# Substitutions in a minibinder against a Salvia Bet v I/Major latex protein domain-containing protein

Target sequence: MGVIVDEEAITCSIPPARIFKAFIVDSHNLIPKILPTVFKSIEYTSGNGGPGSIKVLSYYEGGEVKTMTHRVDELDEQNLVYKFSILEGANMGIDFESASVVNKVEAGPDGGCIFKSTNTYTTKGDNESAIREGIKKGKESVVGFFQAVVGHLQSNPDAYK

Starting binder sequence: GKETIKFKADEFFKFLDDDDDDDDDFRRIARRVKGFNRMFFKYLDPNVEITVTLDDDDDTDTITFTFTYPNGSTITVTFS

Modelled complex:
């Protein structure tokens, strides 16, 4: 059993507030719309996105629909901080005892932003190498989702302003 | 050394599918890129320009992707 802290940063030319609205605040509406072959749905089953809200992500993997459950721990639209914990799915209870994520969108160069994600896991198994490979693959997927959102924003100049 | 290549997304998919192992300029980058999760590239708009820089001057290689959209919007991400 151990603790893994993993970080990811994506630099983007779109202003911070616009990215936060699209990729974080409205992601449950936007992401399944622009990536319908990846996400069947993303829904709040309790709350509407503030602390304590429960979000269920239904996604396609290996020809099956799988689910992941998030609890929102913090939503700070002024400082552009979003924190959540993974309660179910994504090998919770198998590889992980706990998983929490801090997302922050900061000012970047030339009026753009830097999206930062700090992921903290407590591990349950002893196959750390396989766990770290899975974490790496997950980070690469996040870039794909981020790319899809940016593609939407560049095609829809008035969205999320 | 540091290597940089640039291509459109549709050319990039040809690069991934039909890689030319005879081209040394692309071989190191192609090998590294093929190890990435398919999702990383799956939903790229075909008009996105991809700039890939591989820098292996230290014990850990870094690879940097810059994606440039038609309106000039960009994403940059680095992996090591």
């Amino acid at each position: 059993m151990g603790v893994i802290v993993d970080e990811e940063a994506i630099t983007c030319s779109i202003p911070p507030a616009r990215i936060f609205k699209a990729f974080i605040v409205d992601s449950h509406n936007l992401i399944p719309k622009i990536l319908p072959t990846v996400f069947k749905s993303i829904e709040y089953t309790s709350g509407n996105g503030g602390p304590g809200s429960i979000k269920v992500l239904s996604y396609y993997e290996g020809g099956e629909v799988k689910t992941m459950t998030h609890r929102v721990d913090e939503l700070d639209e002024q400082n552009l901080v979003y924190k959540f914990s993974i309660l179910e799915g994504a090998n919770m209870g198998i590889d992980f005892e706990s998983a929490s994520v801090v997302n922050k969108v900061e000012a970047g160069p030339d009026g753009g932003c830097i999206f930062k994600s700090t992921n903290t896991y407590t591990t349950k198994g002893d196959n750390e190498s396989a766990i770290r490979e899975g974490i790496k693959k997950g980070k690469e997927s996040v870039v794909g989702f981020f790319q899809a959102v940016v593609g939407h924003l560049q095609s829809n100049p008035d969205a999320y302003k | 050394g540091k290597e940089t290549i640039k291509f459109k997304a549709d050319e990039f998919f040809k690069f991934l599918d039909d890689d030319d192992d005879d081209d040394d300029d692309f071989r190191r980058i192609a090998r590294r890129v093929k190890g990435f999760n398919r999702m990383f590239f799956k939903y790229l708009d075909p008009n996105v320009e991809i700039t890939v820089t591989l820098d292996d001057d230290d014990d850990t290689d870094t690879i940097t992707f810059t994606f440039t959209y038609p309106n000039g919007s960009t994403i940059t991400v680095t992996f090591s």

The target is a Bet v I/Major latex protein domain-containing protein from Salvia. The site centers on its helical residues from K136 to Q154, flanked by loop residues L35, T37 and V38 and by the strand A9–C12, which leads into S13 and I14. The 80-residue binder lays a loop (F36–L44) against the helical surface and the target loop. Binder strands 3 and 4 also meet the helical surface, and T74 and T76 of strand 4 form backbone hydrogen bonds with target S13 and T11.

Every structure and binding outcome here is a computational prediction, and none is a measurement. Each design is made from, and compared with, the working design, which is the best one so far and initially the starting binder.

## 1. N71S

Binder N71, in the loop between strands 3 and 4, rests against target Q154. With serine there, predicted binding is about the same, and N71 stays. S71 keeps the contact and adds a hydrogen bond to Q154. A bond at the rim of an interface competes with water, which may explain the lack of gain.

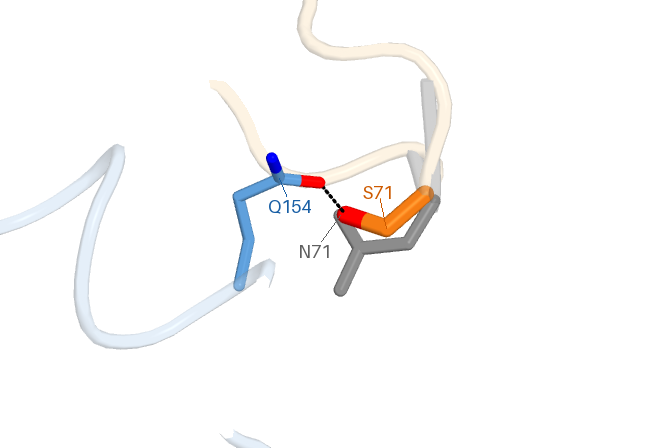
Binder substitution N71S beside target Q154, with the old side chain in gray, the new one in orange and target residues in blue. In every panel, a dashed line is a polar contact in that particular model; a bond that most other predictions lack is treated as absent in the text.

## 2. M39L

M39 lies in the binder's interface loop and contacts target V38, S141 and F145. The leucine variant is a comparable predicted binder and is not adopted. L39 still meets S141 and F145 but falls short of V38, so that contact appears dispensable.

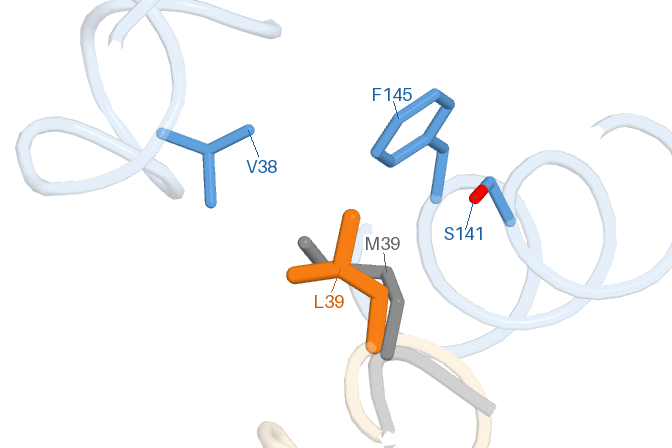
M39L with target V38, S141 and F145.

## 3. N37S

Binder loop residue N37 hydrogen-bonds to target S141 and to the backbone of K137. It also lies against target E140 and bonds to it through its own backbone. Serine leaves predicted binding essentially unchanged, and N37 is retained. S37 keeps the backbone bond and adds a side-chain bond to E140, while the links to K137 and S141 disappear, as does a backbone bond from binder G35 to K137. The small hydroxyl group seems to offer an alternative way of engaging this polar patch.

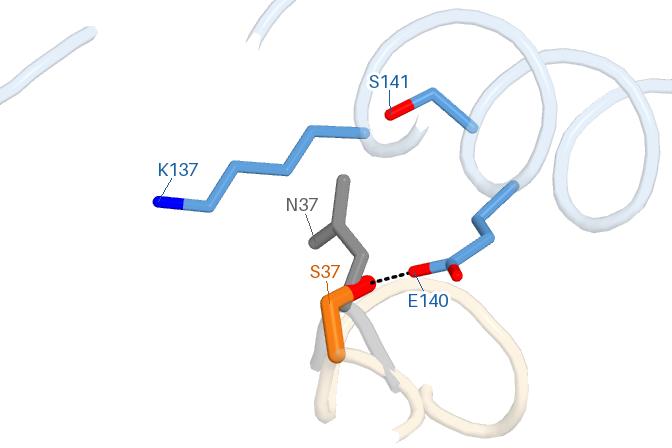
N37S with target K137, E140 and S141.

## 4. Y69F

Y69, on binder strand 3, covers target V150, G151 and Q154 and hydrogen-bonds to the backbone of Q147. Phenylalanine gives an equivalent predicted binder, so the working design is unchanged. F69 loses the hydrogen bond but covers the same residues, suggesting that the hydroxyl contributes little.

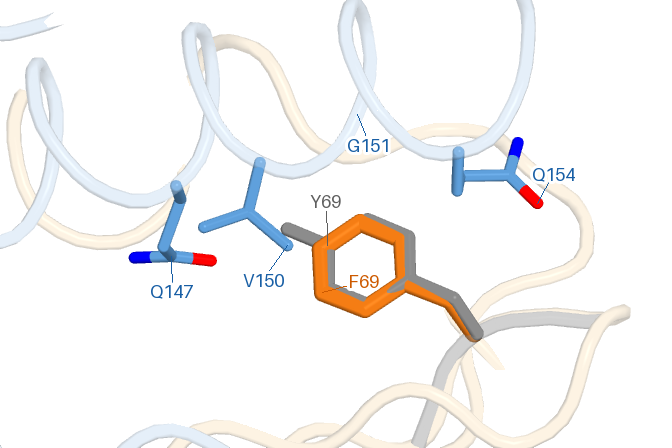
Y69F with target Q147, V150, G151 and Q154.

## 5. M39Q/Y43F

Two binder loop residues change: M39, which touches target V38, S141 and F145, and Y43, which sits against target L35 and V38 and hydrogen-bonds to T37. The pair makes little difference to predicted binding and is set aside. Q39 contacts only S141, now with a hydrogen bond, and F43 keeps L35 and V38 without the bond to T37. Either the lost contacts are minor or the two substitutions offset each other.

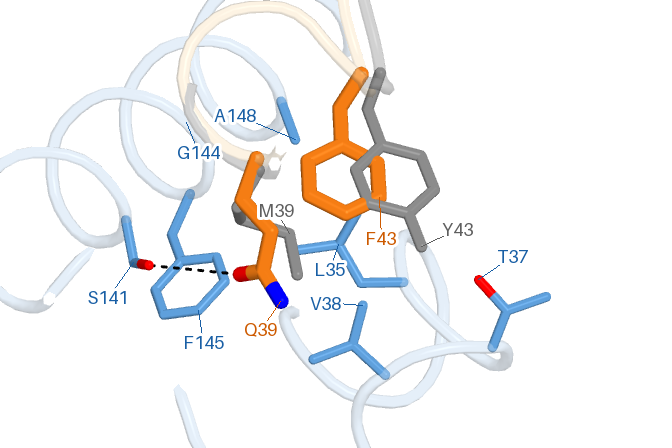
M39Q/Y43F with target L35, T37, V38, S141, G144, F145 and A148.

## 6. L44V

Binder loop residue L44 leans on target Q147. The valine variant is neither a better nor a poorer predicted binder, and L44 stays. The shorter V44 only grazes Q147, while binder Y43 picks up a contact with target A148. Close packing at position 44 therefore seems optional.

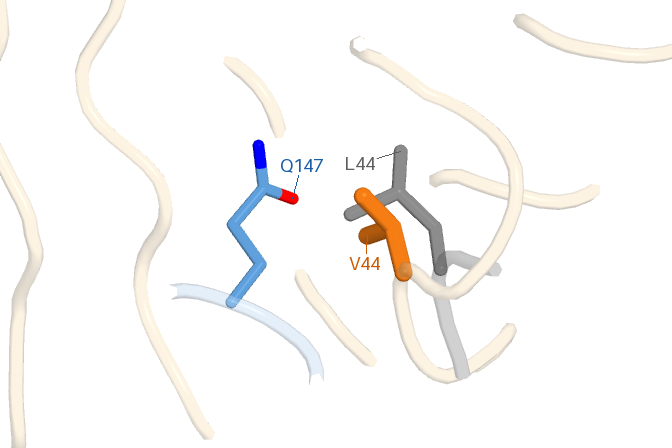
L44V with target Q147.

## 7. Y43R/L44I

These substitutions replace binder Y43, which meets target L35, T37 and V38, and its neighbor L44, which meets Q147. The result is a poorer predicted binder and is discarded. I44 preserves the Q147 contact, but R43 touches only L35. Arginine is the likelier cause, since it puts a charge beside nonpolar side chains and position 44 tolerates valine, although neither substitution is tested alone.

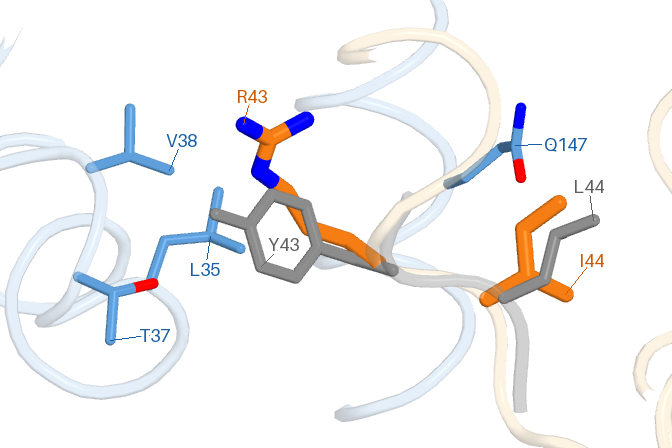
Y43R/L44I with target L35, T37, V38 and Q147.

## 8. N37R/I75V

Binder N37 bonds to target K137, E140 and S141, and I75, on strand 4, nestles against target F146, Q147 and V150. This double variant is on a par with the working design in predicted binding and is not kept. R37 lies against K137 and E140, close to the like charge of the lysine, and V75 retains F146 and V150. Binder G35 shifts its backbone bond from target K137 to K136, and binder F79 leaves E140. The nearby glutamate may temper the repulsion between arginine and lysine.

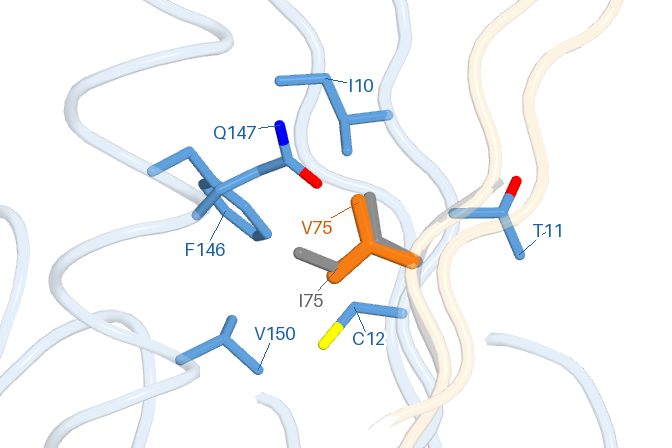
I75V with target I10, T11, C12, F146, Q147 and V150.

## 9. F40M

Binder loop residue F40 presses against target E140 and V143, with a backbone hydrogen bond to Q147. Methionine yields a better predicted binder, which becomes the working design. M40 makes the same contacts, while the bond from binder G35 to target K137 and the contact of binder M39 with target F145 are lost. The contacts do not explain the gain, but a flexible nonpolar chain may fit the helical surface more easily than a rigid ring.

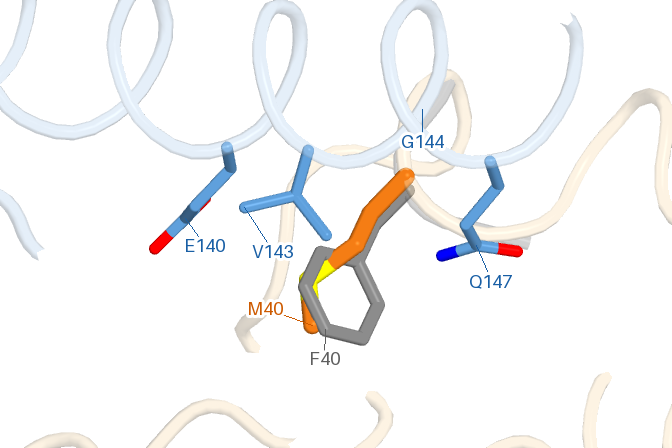
F40M with target E140, V143, G144 and Q147.

## 10. M40I

The newly installed M40, which lies on target E140 and V143 and bonds to Q147 through its backbone, is exchanged for isoleucine. This is a poorer predicted binder, so M40 remains. I40 has the same partners, and binder M39 even regains target F145. Shape is a plausible cause: isoleucine branches next to the backbone and cannot adapt as methionine does.

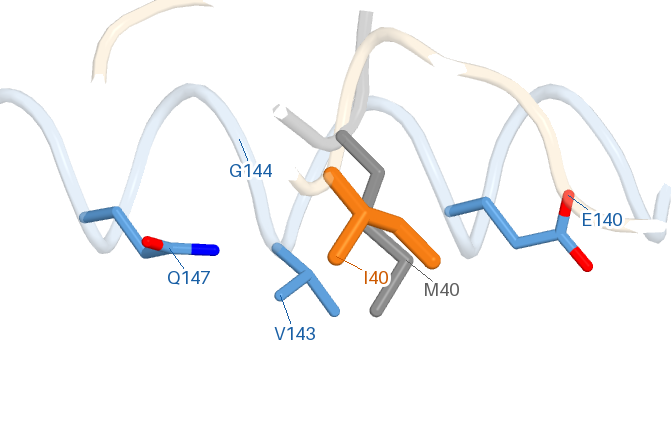
M40I with target E140, V143, G144 and Q147.

## 11. M39E

In the working design, binder M39 touches target V38 and S141. Predicted binding holds steady with glutamate, and the substitution is not carried forward. E39 contacts only S141, while binder Y43 gains target G144 and F145 and loses its bond to T37. Position 39 appears to accept even a charge, perhaps helped by this adjustment of the tyrosine.

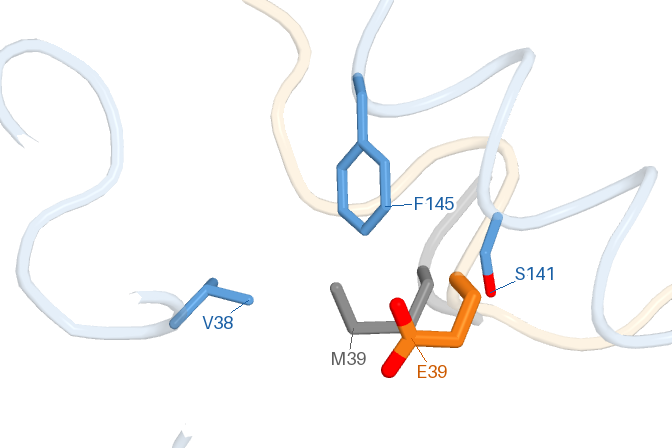
M39E with target V38, S141 and F145.

## 12. Y69F/I75R

Binder Y69 covers target V150, G151 and Q154 and bonds to the Q147 backbone, while I75 fills the adjacent space by F146, Q147 and V150. The double variant is a far poorer predicted binder and is dropped. It cannot be placed reliably on the target, so its contacts are unknown. Y69F alone has little effect in design 4, which points to I75R. A long, charged side chain is probably hard to accommodate against F146 and V150.

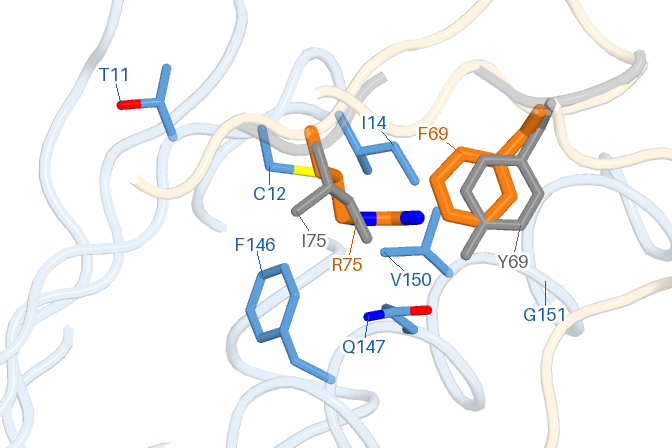
Y69F/I75R laid onto the pose of the earlier design, with target T11, C12, I14, F146, Q147, V150 and G151.

## 13. N37K

Binder N37 lies against target K137 and E140, with hydrogen bonds to the K137 backbone, E140 and S141. Lysine makes a poorer predicted binder, and N37 is again retained. K37 keeps these contacts except the bond to the K137 backbone, while binder G35 regains its bond to K137 and M39 returns to target F145. The cause is unclear. Serine and arginine lose the same bond without evident cost, and arginine is also positive, though both are tested before F40M and arginine only alongside I75V.

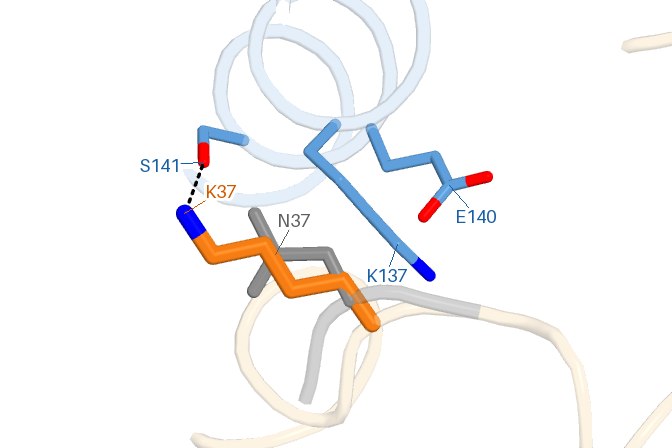
N37K with target K137, E140 and S141.

## 14. M40S

Serine replaces binder M40, the residue that covers target E140 and V143 and makes a backbone bond to Q147. The variant is a far poorer predicted binder and is rejected. S40 has only a hydrogen bond to the E140 backbone. Elsewhere, binder V77 and F79 gain target I10 and V143, respectively, while binder N37 and N71 no longer rest on K137 and Q154. A small polar residue probably leaves too much of the surface around V143 unfilled.

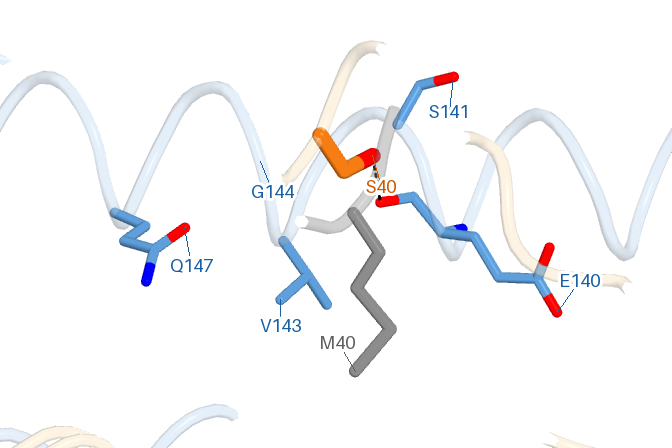
M40S with target E140, S141, V143, G144 and Q147.

## 15. Y43F/S73D

Binder Y43 contacts target L35 and V38 and bonds to T37, whereas S73, on strand 4, only brushes target S13, I14 and Q154. Together the substitutions give a better predicted binder, and both enter the working design. F43 keeps L35 and V38 without the T37 bond, and D73 hydrogen-bonds to both S13 and Q154. Binder M39 regains target F145, and N71 no longer packs against Q154. The aspartate's bridge between a target loop and helix is a plausible benefit, but the gain cannot be assigned to either substitution alone.

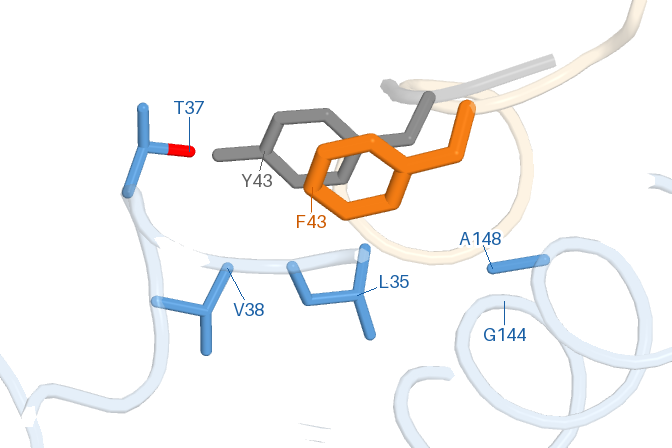
Y43F with target L35, T37, V38, G144 and A148.

## 16. Y69W

Binder Y69 now rests on target V150 and Q154 and bonds to the Q147 backbone. Tryptophan produces a similar predicted binder, so tyrosine stays. W69 loses the bond and covers V150, G151 and Q154. As in design 4, an aromatic ring seems sufficient here.

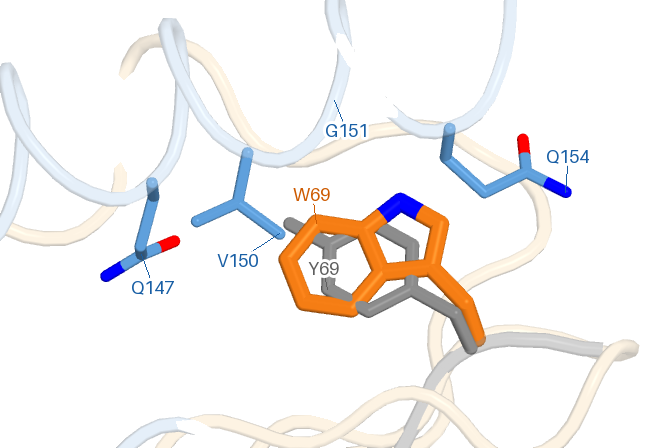
Y69W with target Q147, V150, G151 and Q154.

## 17. I75V

Binder I75, set against target F146, Q147 and V150, is shortened by one carbon. Predicted binding is much the same, and I75 is retained. V75 keeps all three partners, consistent with a site that suits either branched nonpolar residue. Binder Y69 gains a bond to Q147, and P70 and N71 settle against Q154. Both N71 and D73 lose their hydrogen bonds to Q154, which suggests that those bonds are not essential.

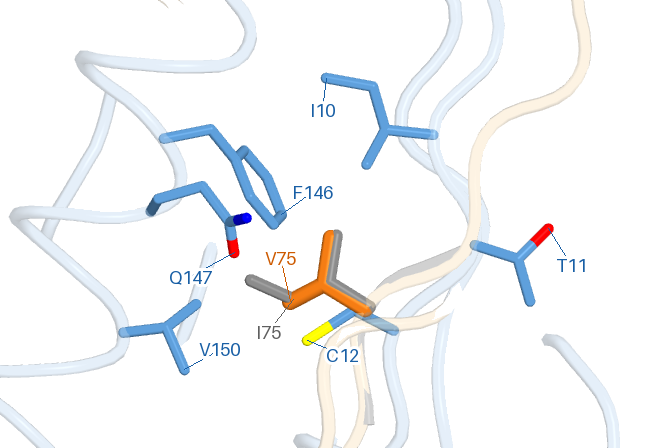
I75V with target I10, T11, C12, F146, Q147 and V150.

## The best design and what the target favors

The best design overall is design 15, carrying F40M/Y43F/S73D. It is a far better predicted binder than the starting sequence, and its interface is modelled with confidence.

Final binder sequence: GKETIKFKADEFFKFLDDDDDDDDDFRRIARRVKGFNRMMFKFLDPNVEITVTLDDDDDTDTITFTFTYPNGDTITVTFS

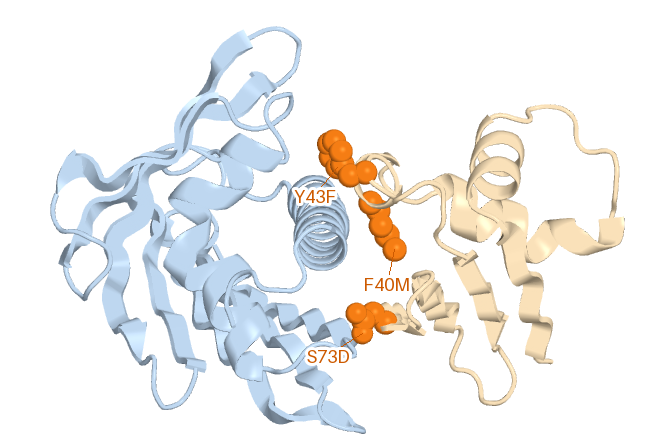
The whole final complex, with the target in pale blue, the binder in pale orange and the side chains that differ from the start as orange spheres.

The predictions favor well-fitted nonpolar side chains against the target's helical surface. Binder position 40, over target E140 and V143, does best with methionine, ahead of phenylalanine and isoleucine. Position 75, against target F146 and V150, suits isoleucine or valine. Aromatic rings serve at position 69, over target V150 and Q154, and at position 43, against target L35 and V38, and neither appears to need a hydroxyl.

Among polar contacts, the predictions favor D73 near target S13 and Q154, with the caveat that it is tested only together with F43. Asparagine or serine suits position 37, beside target E140. The best design also retains the backbone pairing of binder T74 and T76 with target S13 and T11, although those residues are never varied. Positions 39, 44 and 71 appear more permissive.

The predictions argue most strongly against serine at position 40 and, by inference from a double substitution, arginine at 75. Lysine at 37 and probably arginine at 43 are also best avoided.